The target is a bacterial nuclear transport factor 2 family protein.

Target sequence: MSRPLSEILRLENRLMQADQNNDLRAIADLIAEDALISTPLGTTMRKSDVMDALLSAGESFFSRYERSELTLKEYASTIVVNCMIDLENASFSGLYRFTRVWTQIQGGWQVIAGNITARHEVVH

Starting minibinder: SREERLERIAEYRRELAEFEAAEEEYAREAEERGEDPEEAKARFRALYGAFYLMFVEGKLKKDERALQ

Predicted complex (target, then binder):
Amino acid sequence: MSRPLSEILRLENRLMQADQNNDLRAIADLIAEDALISTPLGTTMRKSDVMDALLSAGESFFSRYERSELTLKEYASTIVVNCMIDLENASFSGLYRFTRVWTQIQGGWQVIAGNITARHEVVH
Amino acid sequence: SREERLERIAEYRRELAEFEAAEEEYAREAEERGEDPEEAKARFRALYGAFYLMFVEGKLKKDERALQ
Repeated sequence: MSRPLSEILRLENRLMQADQNNDLRAIADLIAEDALISTPLGTTMRKSDVMDALLSAGESFFSRYERSELTLKEYASTIVVNCMIDLENASFSGLYRFTRVWTQIQGGWQVIAGNITARHEVVH
Repeated sequence: SREERLERIAEYRRELAEFEAAEEEYAREAEERGEDPEEAKARFRALYGAFYLMFVEGKLKKDERALQ
């Protein structure tokens, strides 16, 4: 595994832990100020929207957070991450495909874009 | 300003009410097909409410706290 890939794996694990523990400072450090995030409804959210939601939650943001199917692809100074996350909180419960784009800026890595797609389970 | 804050609060409340109305309509259509309306609501929230609702609610709570 390349050094950039190993670093992003570490940062993705830090993001997951921050989401599980509502660690606002860790999330703020890792998301670029001008990041663009798309929700399953097709709306675009800014970093401030993410931070406001997490601040308003008060405690642990998710009651269930189970990541799987993690894939990382390296392109020069950019790493694209894709994974599935099984999520539950007070408002919703579902399975979501996440794409995050990390780029290296001034010796650090930040998320500059994200997309969240809802996945319907096929009833068997 | 306080006036701008009150306008944002009204907008967020309108967005939440519109989402609930769409959710109720979705559930009603599902019930007409013989499906459980509560399961339809949960499905609607999972498909369309995820992250959007918590972001709108977060902004609303932030502005409401600032009025105190």

All structures and binding outcomes here are computer predictions, not measurements.

## Variant 1

What happens when the binder's third helix changes from F to L at position 51?

Result: The edit is expected to reduce affinity. F51 nestles among target P40, L87, F92, Y96, F98 and I116, whereas the variant cannot be placed reliably. In this arrangement, leucine may be too small to replace the ring.

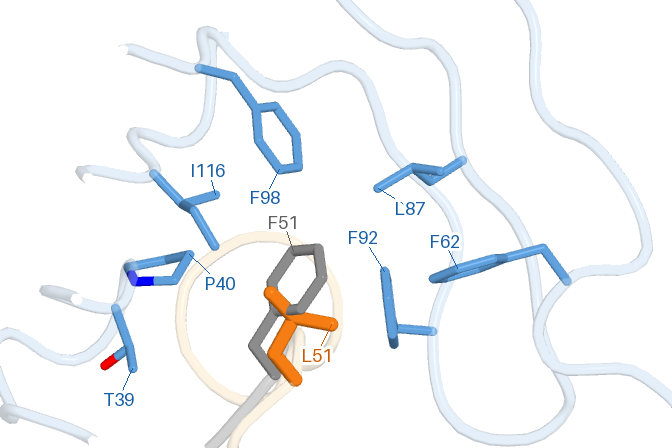
F51L near target P40, F92, F98 and I116, with the old side chain gray, the new one orange and target residues blue. These views use one predicted model apiece and draw its polar contacts as dashes; some don't hold up in repeat predictions, and the text doesn't count them.

## Variant 2

How does F to M at position 55, in the same helix, compare with the start?

Result: Affinity is expected to rise, making this the current lead. F55 touches target T39, M45, V50 and A53, while M55 meets M45 and D49. Binder K59 gains contact with target D49, but G58 loses its backbone hydrogen bond to target S56. Flexible methionine may fit more easily, though the contacts alone do not explain the gain.

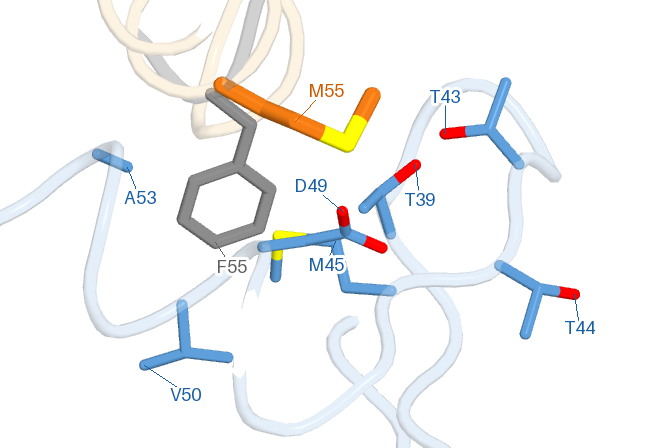
F55M beside target M45, D49, V50 and A53.

## Variant 3

What follows from combining F to L at position 51 with K to R at position 59, both in helix 3?

Result: Lower affinity is predicted. L51 reaches only target M45 and I116, giving up the phenylalanine's aromatic neighbors. R59 extends the lysine's salt bridge with target D49 to include D52, but that apparently cannot offset the lost packing.

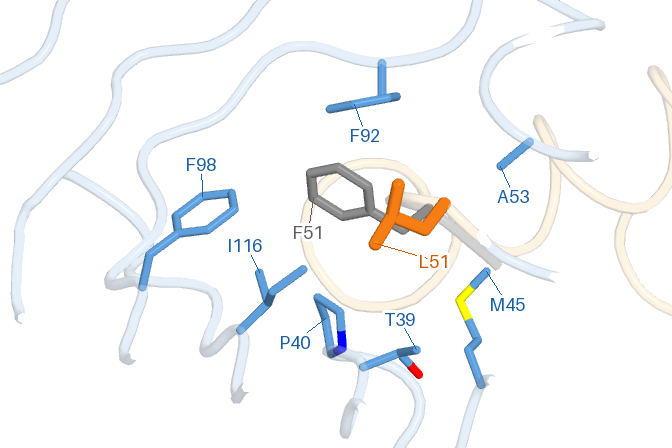
F51L among target M45, F92, F98 and I116.

## Variant 4

How does the binder fare with R to K at position 43, in helix 2, and A to P at position 50, in the following loop?

Result: The pair is expected to enhance affinity, and both edits enter the current lead. K43 rests against target H120, which arginine only grazed. P50 keeps alanine's contacts with target F92 and Y96 and may stiffen the loop. The binder also resettles, moving F51 away from target L87, F92 and F98 and onto A53. Neither edit can be credited alone.

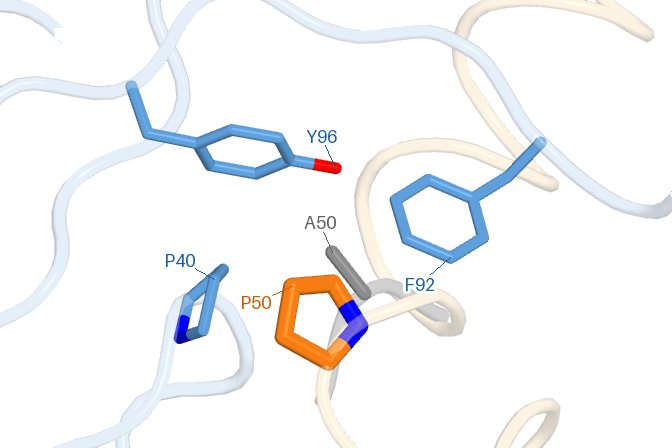
A50P next to target F92 and Y96.

## Variant 5

What does K to R at position 59 do by itself?

Result: Predicted affinity falls sharply. K59 only skims target S56, while R59 forms a salt bridge with target D49 and touches D52. However, the binder shifts, separating its K43, F51 and L53 from target H120, A53 and S91, respectively. The new charge pair may come at the cost of fit elsewhere.

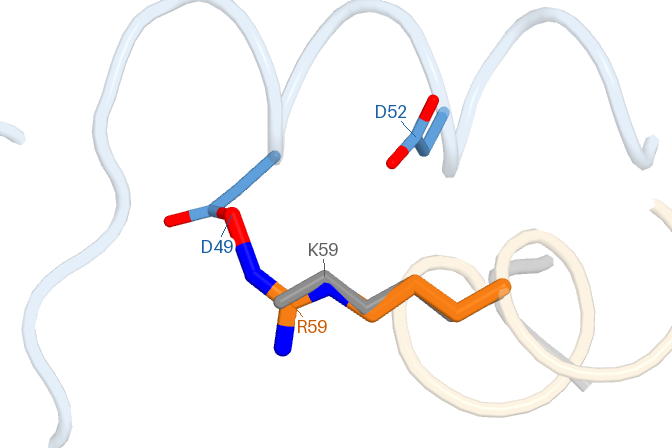
K59R near target D49 and D52, with the old binder laid onto the new pose.

## Variant 6

Does G to I at position 49, at the end of helix 2, change binding?

Result: A large reduction in affinity is expected. Glycine hardly reaches target F92, whereas isoleucine contacts both S91 and F92. As the binder moves, its R45 loses a hydrogen bond to the backbone of target S91, and F51 leaves target M45 and A53 for P40 and Y96. The added bulk may be hard to accommodate with the current neighboring side chains.

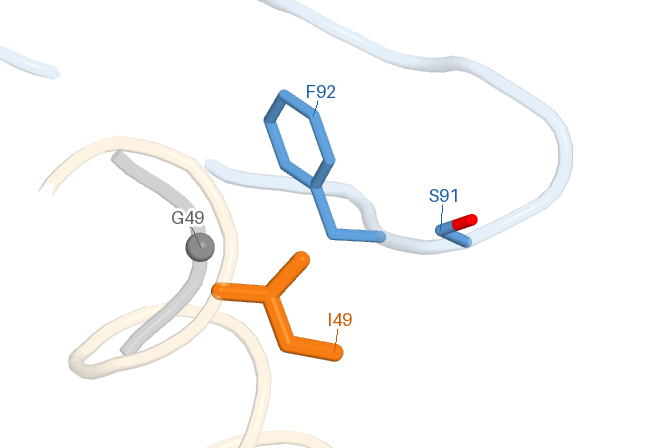
G49I beside target S91 and F92.

## Variant 7

What comes of E to V at position 39, in helix 2, together with F to H at position 51?

Result: These edits are expected to reduce affinity greatly. No dependable complex emerges. E39 only brushes target H124, but F51 lies against target M45, V50, A53 and I116. Polar histidine in that greasy patch is the likelier cause, though it is not tested alone.

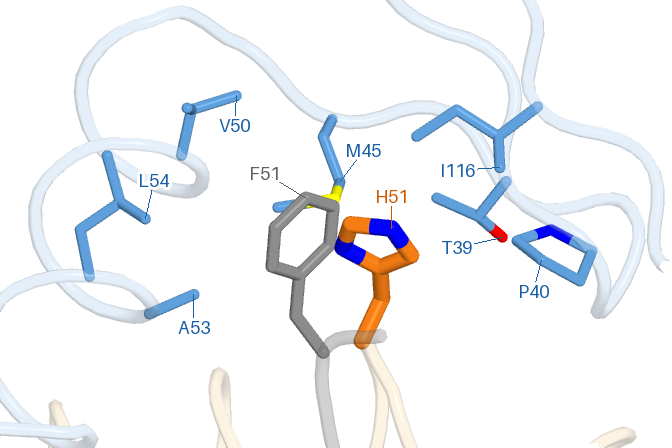
F51H among target M45, V50, A53 and I116.

## Variant 8

What is the effect of A to L at position 46, in helix 2, plus P to E at position 50?

Result: Binding is predicted to be far weaker, with no reliable placement. In the current lead, the backbone of A46 hydrogen bonds to target Y96, and P50 lies against target F92 and Y96. Leucine could crowd the bond, and charged glutamate may suit those rings poorly.

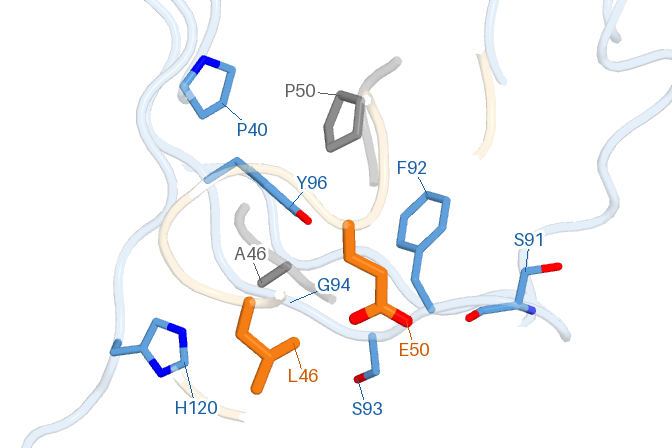
A46L and P50E near target F92 and Y96.

## Variant 9

What about E to W at position 39, A to V at position 46 and K to Y at position 59?

Result: Expected affinity drops steeply. The binding arrangement becomes uncertain. E39 and K59 have only glancing contacts, with target H124 and S56, so losing the bond from A46 to target Y96 is one possible cause. The large new rings could also interfere.

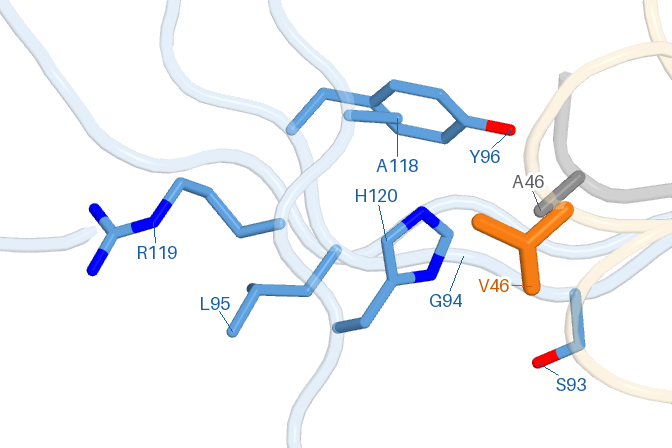
A46V near target Y96 and H120, with the variant laid onto the earlier design's pose.

## Variant 10

How does helix 2 respond to K to S at position 43 and L to F at position 47?

Result: The combination is expected to reduce affinity. S43 gives up lysine's contact with target H120. F47 presses against target P40, L41 and V122, where leucine made only light contacts nearby. The binder shifts and F51 loses target M45 and A53, suggesting that gains along helix 2 cost packing along helix 3.

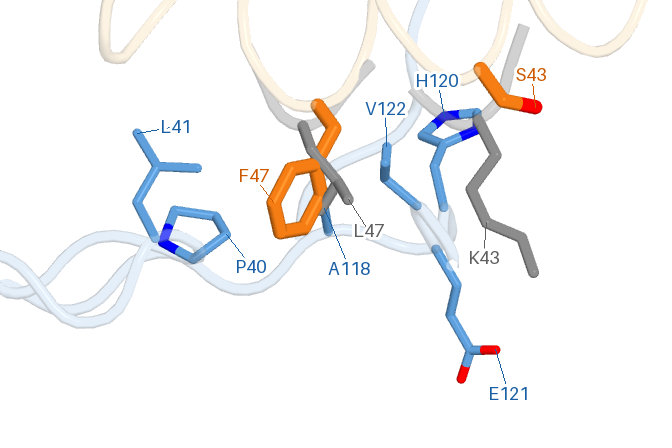
L47F and K43S near target P40, L41, H120 and V122.

## Variant 11

What happens with G to I at position 49, F to L at position 51 and K to R at position 59 together?

Result: The trio is expected to enhance affinity and becomes the current lead. I49 contacts target S91 and F92, L51 retains phenylalanine's partners (target M45, V50, A53 and I116), and R59 forms salt bridges with target D49 and D52. The binder repositions, bringing its Y52, M54 and M55 against target L41, A53 and M45, respectively.

Each edit lowered predicted affinity when tried alone, although L51 was tested on an earlier design. Perhaps the smaller leucine lets the binder settle so that I49 and R59 both fit.

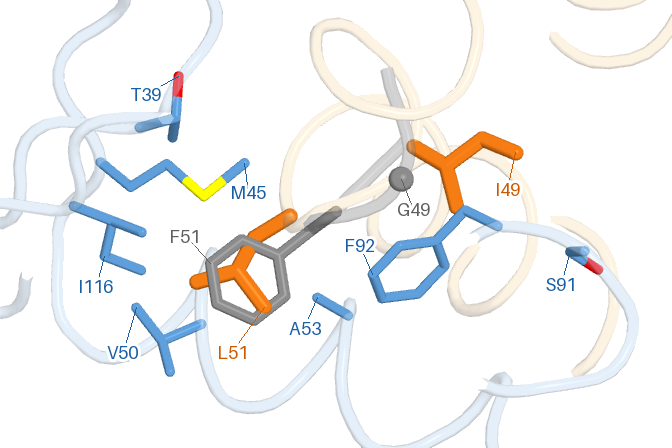
F51L and G49I with target M45, V50, A53, S91, F92 and I116.

## Variant 12

What does L to M at position 47, in helix 2, do?

Result: Predicted affinity is essentially unchanged, and the current lead stays. L47 touches target P40, while M47 instead makes a backbone-to-backbone hydrogen bond with target L41. The exchange appears roughly even.

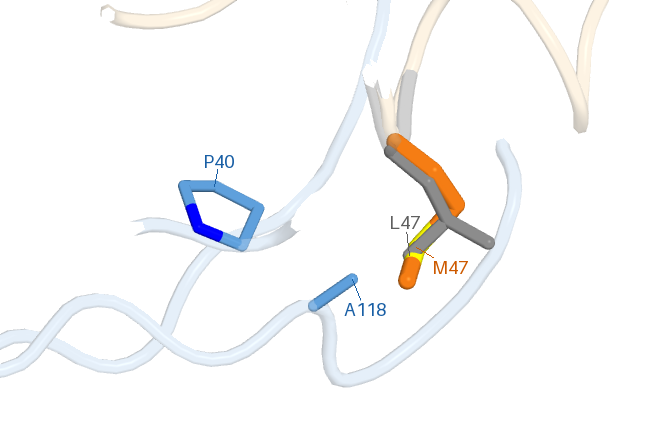
L47M near target P40 and A118.

## Variant 13

How do M to Y at position 54 and K to M at position 61 affect helix 3?

Result: Little change in affinity is expected, so neither edit is kept. M54 touches target A53 and F61. Y54 meets target A53, A57 and F92 and hydrogen bonds to S56 and N89. M61 replaces lysine's hydrogen bonds to the backbone of target L55 and S56 with simple packing. Gains and losses may cancel.

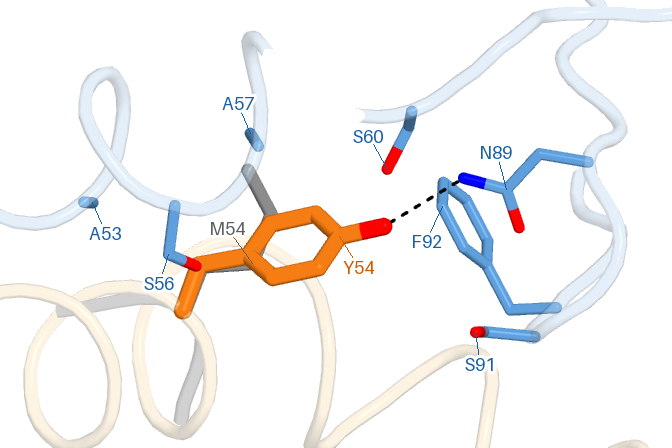
M54Y among target A53, S56, A57, N89 and F92.

## Variant 14

What is the effect of E to W at position 57, in helix 3?

Result: The edit is expected to reduce affinity severely. E57 has only a faint contact with target S56, yet the variant has no credible docked position. Bulk or loss of charge may matter, but the contacts do not explain the drop.

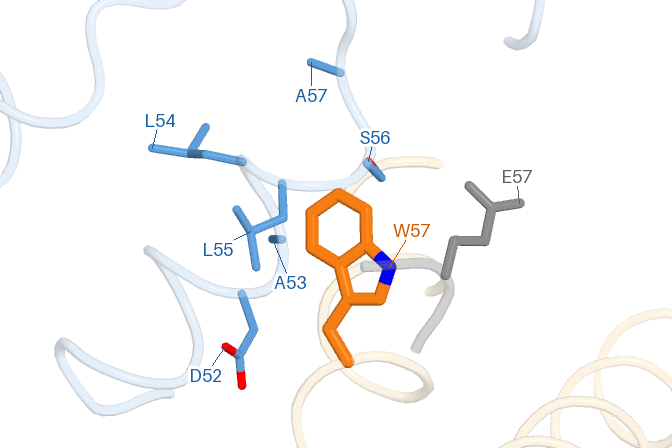
E57W near target L55, S56 and A57, with the variant laid onto the earlier design's pose.

## Variant 15

What follows from I to G at position 49, M to P at position 55 and R to K at position 59?

Result: Much lower affinity is predicted, and the binder's placement is unresolved. The edits remove side chains that contact target S91 and F92 (from I49), M45 and A53 (from M55), and D49 and D52 (from R59). Proline may also distort helix 3, though its effect is not isolated.

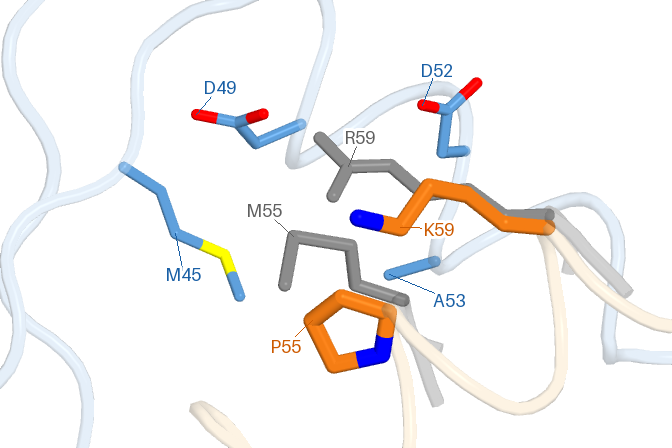
M55P and R59K near target M45, D49, D52 and A53, with the variant laid onto the earlier design's pose.

## Variant 16

What happens when L to F at position 47 joins M to Y at position 54?

Result: A major loss of affinity is expected. No trustworthy complex forms to replace the contacts of L47 with target P40 and of M54 with target A53 and F61. Y54 was tolerated alongside M61, so F47, or the two rings together, may be responsible.

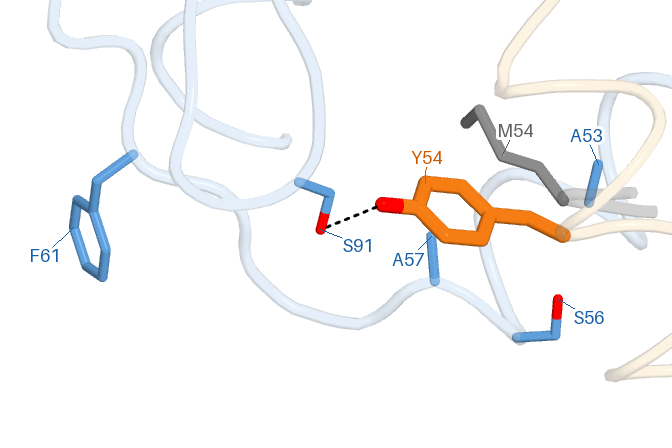
M54Y near target A53, S56 and F61.

## What this target wants

Variant 11 is the best design, with a confidently modelled interface and far higher predicted affinity than the start. It carries R to K at position 43, G to I at 49, A to P at 50, F to L at 51, F to M at 55 and K to R at 59.

Final sequence: SREERLERIAEYRRELAEFEAAEEEYAREAEERGEDPEEAKAKFRALYIPLYLMMVEGRLKKDERALQ

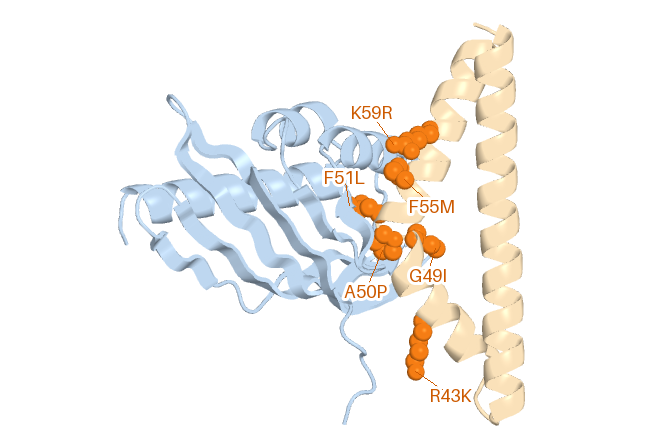
The final complex, with the target pale blue, the binder pale orange and side chains that differ from the start as orange spheres.

The predictions favor a hydrophobic center on the binder. I49 and P50 cover target F92, while L51, M54 and M55 cover the patch around target M45 and A53. L47, Y48 and Y52 meet the target's P40 and L41 loop. Polar contacts flank this center: small A46 hydrogen bonds through its backbone to target Y96, positive R59 and K62 face the acidic patch of target D49 and D52, and K61 binds the backbone of target L55 and S56.

The predictions favor adopting I49, L51 and R59 as a set. They argue against tryptophan at binder position 57 and, less certainly because other edits came along, against larger residues at 46, phenylalanine at 47, glutamate at 50, histidine at 51 and proline at 55. A new contact seems to help only when the rest of the interface still fits.